# Nanobody variants against an endonuclease/exonuclease/phosphatase family protein

The target is an endonuclease/exonuclease/phosphatase family protein from a Deltaproteobacteria bacterium.

Target sequence: MKLLRVLTYNIQFGRGMDRVIDLDRIAAAIRPFDPDALALQEVDIHRARSGFCDQAQYLADKLGLALEFSTAIENGTERCGNATLTKLPILATRHVRLPRRTPISEPRTALLTRLAWGDTELDLINTHLTDALGMAERQSQVEEVLAAVGDRRTIVCGDLNCTPLSRPFRTLARQLRPIASPRSWPSTLPLIPLDHILIAGDLRVVRSGLWRGPGVRRASDHAPVFAELERGTAPGAVAA

Starting nanobody, numbered sequentially: EVQLVESGGGLVQAGGSLRLSCVASGITIDDRLLAWYRQPPGNERDWVATIFEGYILYADSVKGRFTVSRDNAKNTLYLQMNSLEPEDTATYYCWDKYYDIWGQGTLVTVSS

Predicted structure:
């Protein structure tokens, strides 16, 4: 049985802790992990703040991975959102607009990608929950993410902007198994667990935690979080 | 308009204590990621402490001497500074991660 290697990474539109935008540094941090599926958040396409680069396509080309992108923010040709990159065959995609409580909060989305994995399939949900205006909006967004979870193997991951102590996280945990919630922010001195991986269905965790690849302390303000999974019936394995 | 206003700085002798306040307006401080930073004269800002959703973390240089707390009713973040040393001399700032905003700072001078 081949392991499924999943990485989630808020890349802060490629801006590192030195305030320099450097997508090659992001790719270099990811490459040694060799992910089967990569969930990126805060990815810019043609935005002025990041030099009008299509960051999703740039990283997909650098890593040799197929790309799906879900737009959260759109202004003309400018976009910001979530990118799912994978070497697995993509069978379907679904974009879920997440609820907002006020018109001033930043729009958010969840990107569901159905992937072929050997002779079976799974859903990967890549999301970036709201970071503004308290817990109520995030709670509504979590409920919408859960409504999108079907009855197949599912991985929910991303920057959830909340810790395991929060109500939105505990709502997820009633229906999903949290398997990785390391302290992921700030990347130079990881103190707060903001980035998570949760699973449902016939999946078994072999390893999970904070990815300690080259340059991860500086490449973004978040560190990447990983899981290595196999098919199985055991509810989440303890990470080492 | 979102604002953070620090106060409570001043001159204190080594070994003394001060409590700094950061009053927020335009946002509520409960469950937000907030931090204290300090800027010694002629130097870059250094991280002091962070509070978010039950996590309270301190720089090694202040651990055991400084305490962060918040009063949600007063929309105020506090930094209690005990056993102050001359190297604690700095302008102290509070910072909100999500809006990336800073207060104007409050100067703390610790004399030997």
């Amino acid at each position: 049985m081949k392991l499924l290697r999943v990485l989630t990474y808020n890349i802060q539109f490629g801006r590192g802790m030195d305030r320099v935008i450097d997508l090659d540094r992001i790719a270099a941090a990811i490459r040694p992990f060799d992910p089967d599926a990569l969930a990126l958040q805060e990815v810019d396409i043609h935005r002025a703040r990041s030099g009008f680069c299509d960051q999703a396509q740039y990283l997909a080309d650098k890593l040799g991975l197929a790309l799906e992108f879900s737009t959260a923010i759109e202004n003309g040709t400018e976009r910001c959102g979530n990118a799912t990159l994978t070497k697995l065959p993509i069978l379907a995609t679904r974009h879920v607009r997440l609820p907002r409580r006020t018109p001033i909060s930043e729009p958010r989305t969840a990107l569901l990608t159905r992937l072929a994995w050997g002779d079976t399939e799974l859903d990967l949900i890549n999301t970036h929950l709201t970071d503004a205006l308290g817990m109520a909006e995030r709670q509504s967004q979590v409920e919408e993410v859960l409504a999108a979870v079907g009855d197949r193997r599912t991985i929910v991951c991303g920057d959830l902007n909340c810790t395991p102590l929060s109500r939105p996280f505990r709502t997820l945990a009633r229906q999903l198994r949290p398997i990785a919630s390391p302290r992921s922010w700030p990347s130079t001195l990881p103190l707060i667990p903001l980035d998570h991986i949760l699973i449902a269905g016939d999946l078994r965790v072999v390893r999970s935690g904070l990815w300690r690849g080259p340059g991860v302390r500086r490449a973004s303000d978040h560190a990447p979080v990983f899981a290595e999974l196999e098919r199985g019936t055991a509810p989440g394995a303890v990470a080492a | 308009e979102v604002q953070l206003v620090e106060s409570g700085g001043g001159l204190v002798q080594a070994g003394g204590s001060l409590r700094l306040s950061c009053v927020a307006s335009g946002i509520t401080i409960d469950d937000r990621l907030l931090a204290w930073y300090r800027q010694p004269p002629g130097n870059e800002r250094d991280w002091v402490a962070t509070i978010f959703e039950g996590y309270i973390l301190y720089a090694d240089s202040v651990k055991g001497r400084f305490t962060v707390s918040r009063d949600n009713a007063k929309n105020t973040l506090y930094l209690q500074m005990n056993s102050l040393e001359p190297e604690d001399t700095a302008t102290y700032y509070c910072w909100d991660k999500y809006y990336d905003i800073w207060g104007q700072g409050t100067l703390v001078t610790v004399s030997s």

All structures and binding effects here were computed, not measured, and could be mistaken.

## 1. Y98V

The binder bearing Y98V was predicted to engage the target about as tightly as the reference, the starting design. In CDR3, valine lay against target D131 just as tyrosine had, suggesting that this contact needed no ring. Binder D31 also gained a hydrogen bond to the backbone of target G134, but the change was not kept.

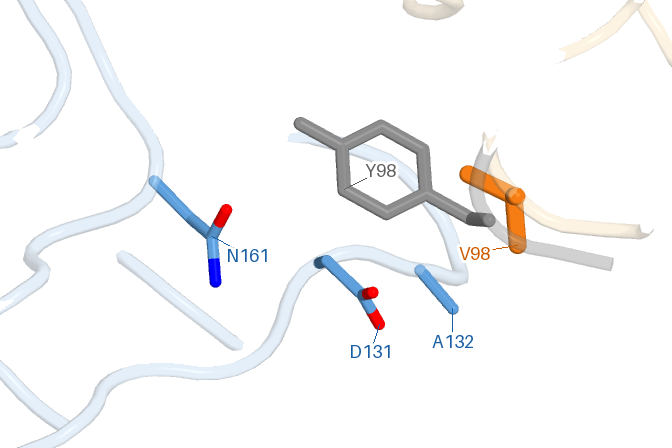
Y98V near target D131, A132 and N161, with the old side chain gray, the new one orange and target residues blue. These views use one predicted model apiece and draw its polar contacts as dashes; a bond that most other predictions lack is treated as absent in the text.

## 2. Y55R

With Y55R, predicted binding weakened. The CDR2 tyrosine had rested on target T163, L165, I192 and P193, while the arginine variant could not be placed reliably. A flexible, charged side chain was probably a poor substitute for a ring on this largely nonpolar patch.

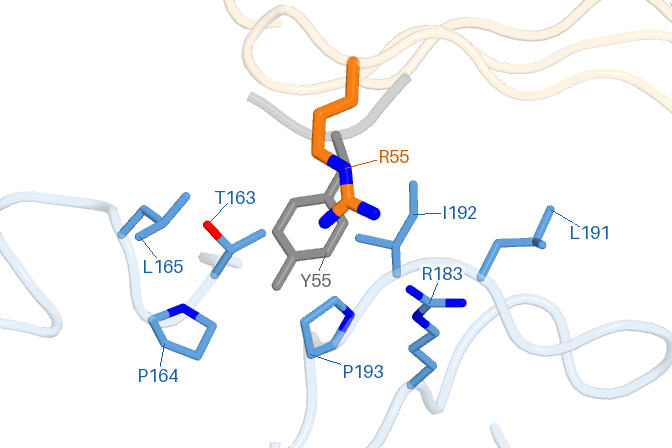
Y55R beside target T163, L165, I192 and P193.

## 3. F52Y

F52Y brought a gain in predicted complex formation and became the reference. The CDR2 ring lost its contact with target C162 but stayed against N161, T163, I192 and L194, and its added hydroxyl allowed a hydrogen bond to the N161 backbone. Nearby, binder T50 reached target I192, and the backbone of binder E53 bonded to target T163. The benefit plausibly came from adding a polar anchor while preserving aromatic packing.

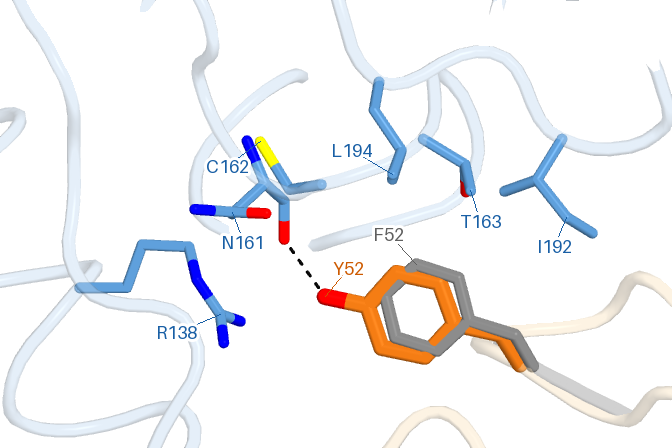
F52Y among target N161, C162, T163, I192 and L194.

## 4. K97R

In terms of predicted binding, K97R was a step backward from the reference. The CDR3 lysine had lain against target W185. Arginine preserves the positive charge with a bulkier tip, but this variant had no dependable pose, so the contacts left the loss unexplained.

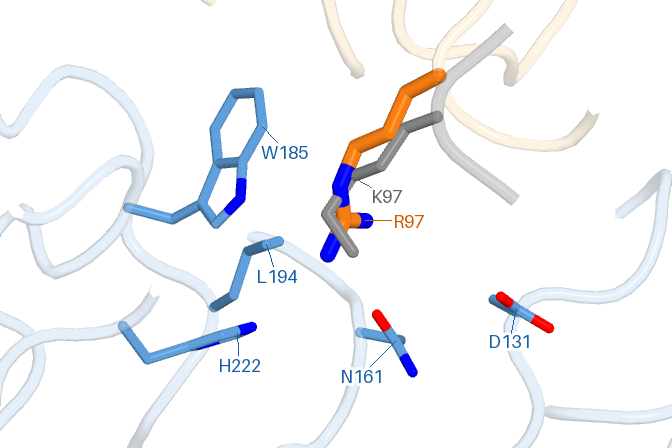
K97R near target N161, W185 and H222.

## 5. L33S

The binder bearing L33S was predicted to engage the target far less tightly than the reference. In CDR1, leucine had made a hydrophobic contact with target W185. The serine variant's placement was uncertain, but a short, polar side chain would probably leave that ring poorly covered.

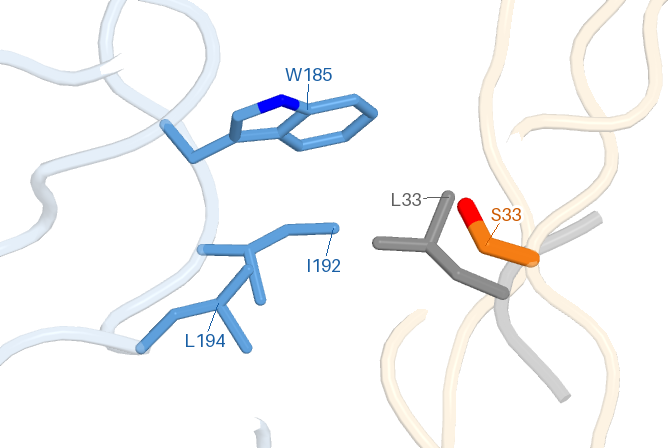
L33S near target W185, I192 and L194.

## 6. Y55R

With Y55R, this time on top of F52Y, predicted binding weakened sharply. Again the tyrosine's contacts with target T163, L165, I192 and P193 gave way to an unreliable pose. Losses in both backgrounds strengthened the inference that this patch favored a ring over a charge.

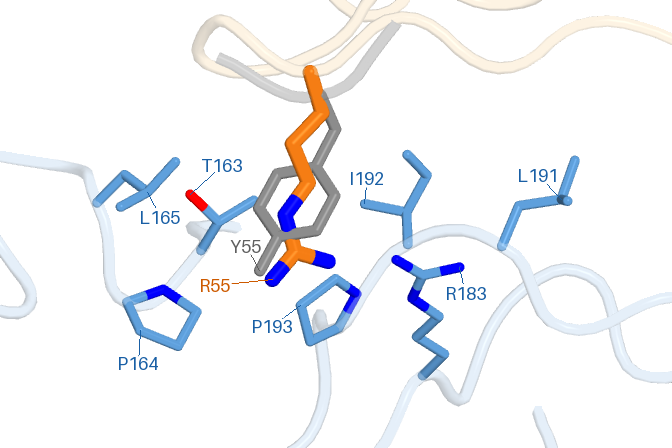
Y55R, overlaid on the earlier design's pose, beside target T163, L165, I192 and P193.

## 7. Y98L

Y98L caused a loss in predicted complex formation. In this reference, the tyrosine touched target D131 and A132, and the leucine variant yielded no trustworthy arrangement. Since valine had been tolerated earlier, removal of the ring seemed an insufficient explanation, and side-chain shape may have mattered.

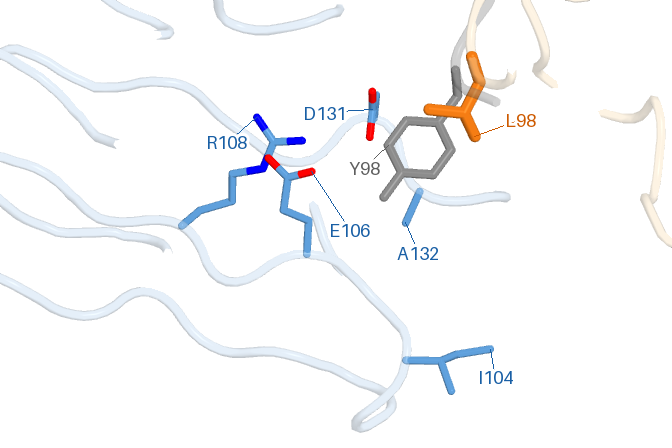
Y98L near target E106, D131 and A132.

## 8. D31N

For predicted binding, D31N was a setback relative to the reference. The CDR1 aspartate had sat against target G134 and M135 and hydrogen-bonded to the M135 backbone. The asparagine variant could not be positioned with confidence. Because the two side chains are similar in size, the missing negative charge was the likely cause.

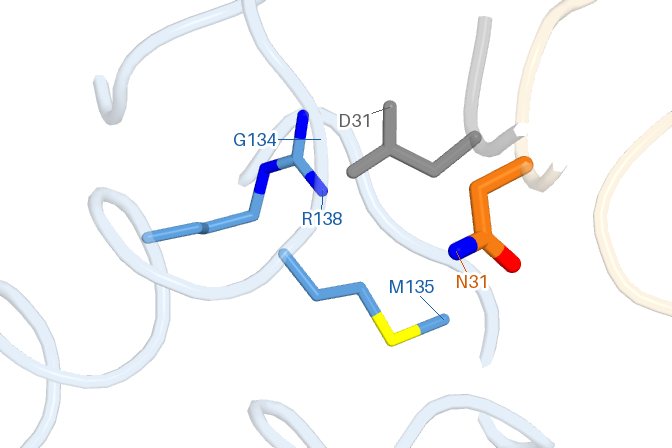
D31N beside target G134, M135 and R138.

## 9. E53Q

The binder bearing E53Q was predicted to engage the target more tightly than the reference, and replaced it. The CDR2 glutamate had formed a salt bridge with target R138 and a hydrogen bond to the side chain of target T163. Glutamine gave up both, kept the backbone-mediated bonds with T163 and the packing on C162 and T163, and newly touched target S166. These contacts did not fully explain the gain, though a neutral amide may be easier to bury here than a carboxylate.

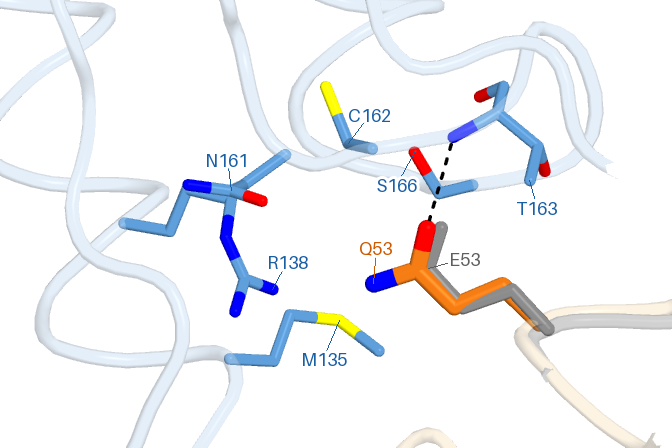
E53Q among target R138, C162, T163 and S166.

## 10. Q53L

With Q53L, predicted binding fell steeply. Glutamine had fitted against target C162, T163 and S166, whereas no convincing pose emerged with leucine. Leucine's side chain cannot hydrogen-bond, so the site probably needed a polar group like those of glutamate and glutamine, and neutrality alone was not enough.

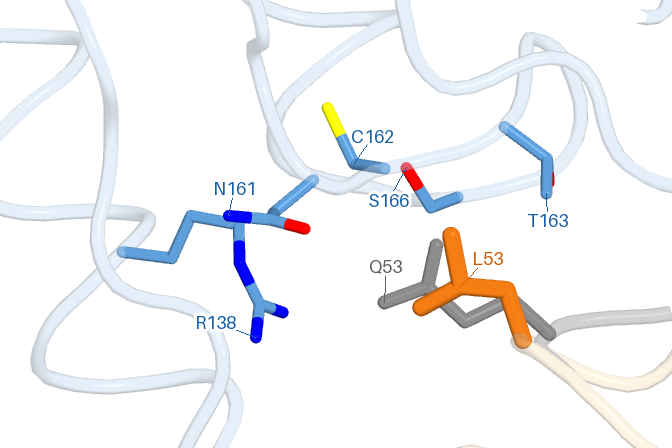
Q53L, overlaid on the earlier design's pose, near target C162, T163 and S166.

## 11. Y52S

Y52S produced a large loss in predicted complex formation. Tyrosine had bonded to the target's N161 backbone while covering T163, I192 and L194. The serine variant's pose was unresolved. Although serine retains a hydroxyl, it was probably too short to reach that backbone or fill the ring's space.

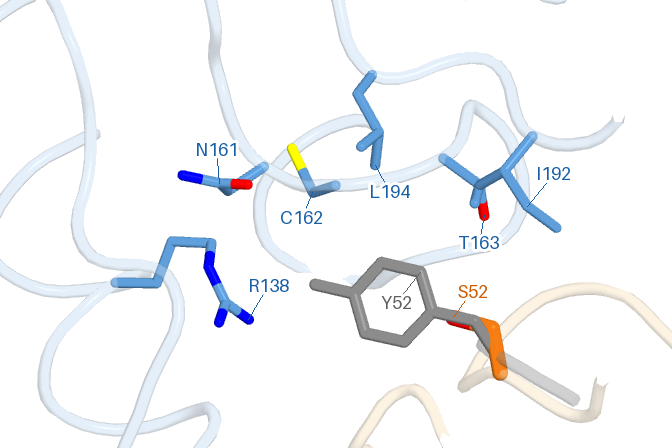
Y52S, overlaid on the earlier design's pose, near target N161, T163, I192 and L194.

## 12. D31T

In terms of predicted binding, D31T was a major step backward. In the reference carrying E53Q, binder D31 made a salt bridge with target R138 alongside its G134 and M135 contacts. The threonine variant had no reliable placement. Like asparagine, threonine is polar but uncharged, which again pointed to the value of the carboxylate.

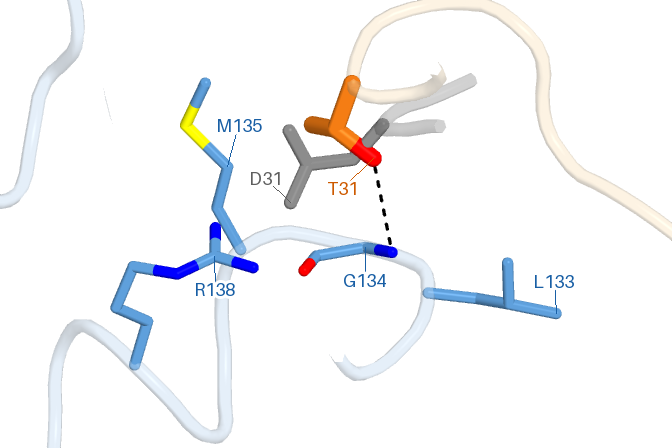
D31T beside target G134, M135 and R138.

## 13. Y52N

The binder bearing Y52N was predicted to hold the target much less tightly than the reference. Its pose was uncertain, and asparagine probably could not reproduce tyrosine's reach to target N161 or its packing on I192 and L194. With phenylalanine workable and both small polar residues unfavorable, the ring appeared to be the main requirement.

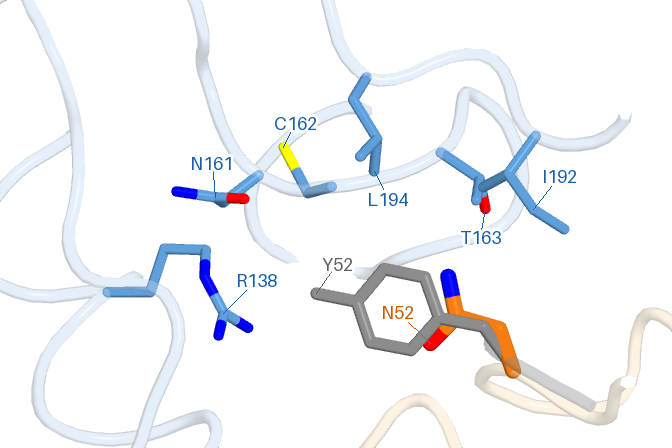
Y52N, overlaid on the earlier design's pose, near target N161, T163, I192 and L194.

## 14. Y98V

With Y98V, now added to F52Y and E53Q, predicted binding improved, and this variant became the reference. Valine touched target D131 and A132, as tyrosine had. The contacts therefore did not explain the gain, or why the same change had been neutral in the starting design.

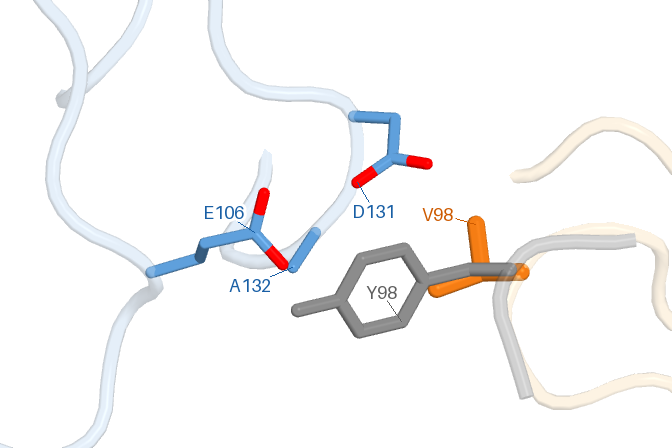
Y98V beside target D131 and A132.

## 15. G54Y

G54Y led to a severe loss in predicted complex formation. The CDR2 glycine had only grazed target L165, and the tyrosine variant could not be placed dependably. A bulky ring may have crowded the target or disturbed a turn that relied on glycine's backbone flexibility.

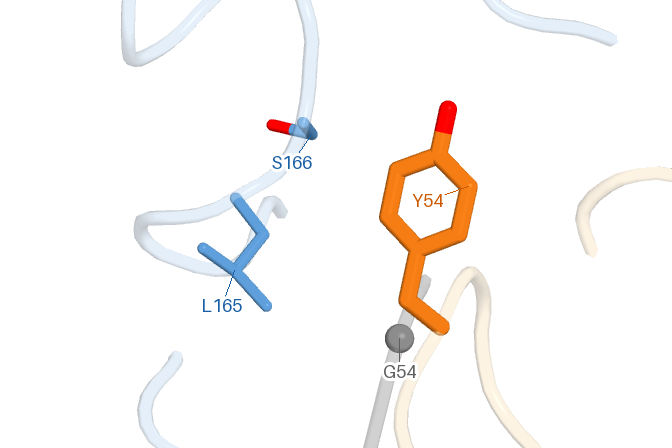
G54Y near target L165 and S166.

## 16. K97R

For predicted binding, K97R was this time neither a gain nor a loss, and it was not kept. Arginine preserved lysine's contact with target W185 and added hydrogen bonds to target N161 and H222. The cost of desolvating and ordering its charged tip may have offset those bonds. It offered no advantage in either background tested.

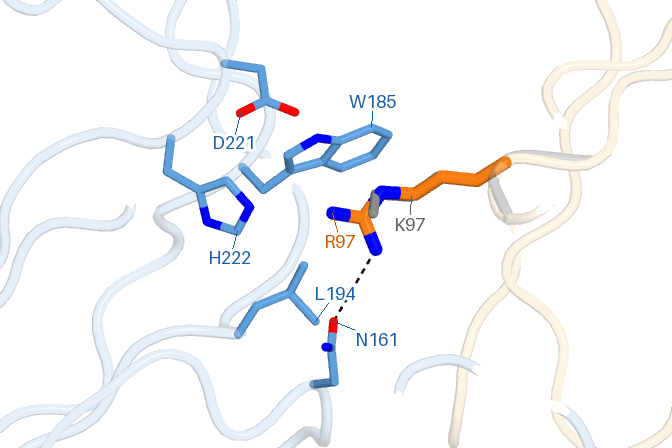
K97R among target N161, W185 and H222.

## Final design and target preferences

The best design carried F52Y, E53Q and Y98V. It was predicted to bind far better than the starting nanobody, with moderate confidence in the modelled interface.

Final sequence: EVQLVESGGGLVQAGGSLRLSCVASGITIDDRLLAWYRQPPGNERDWVATIYQGYILYADSVKGRFTVSRDNAKNTLYLQMNSLEPEDTATYYCWDKVYDIWGQGTLVTVSS

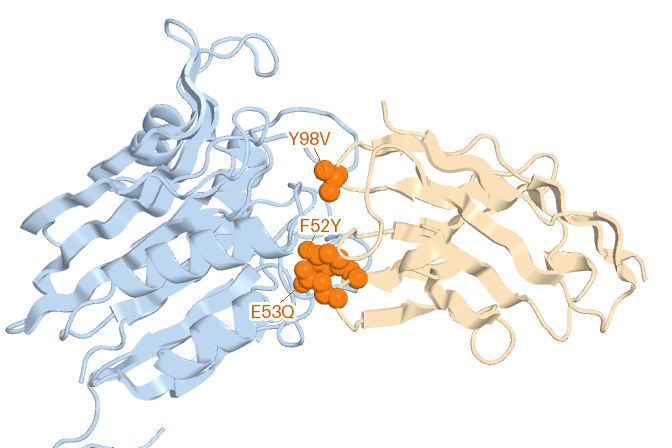
The whole final complex, with the target pale blue, the binder pale orange and side chains that differ from the start as orange spheres.

The predictions favored a CDR2 with aromatic rings at binder positions 52 and 55, covering the target's T163 and I192 and their neighbors. Tyrosine did best at 52, where it also bonded to the target's N161 backbone. Between the rings, they favored neutral, polar glutamine at 53 against target C162, T163 and S166, and glycine at 54.

In CDR1, they favored aspartate at 31 near target M135 and R138, and hydrophobic leucine at 33 against target W185. In CDR3, lysine at 97 sufficed on W185, and compact valine at 98 suited target D131 and A132 once the CDR2 changes were present. Binder W47, T50, L57 and W95 added contacts across target W185, L189, L191 and I192, but were never varied.

The predictions argued against small polar residues at binder positions 33 and 52, loss of the charge at 31, leucine at 53 or 98, a bulky ring at 54, and arginine at 55.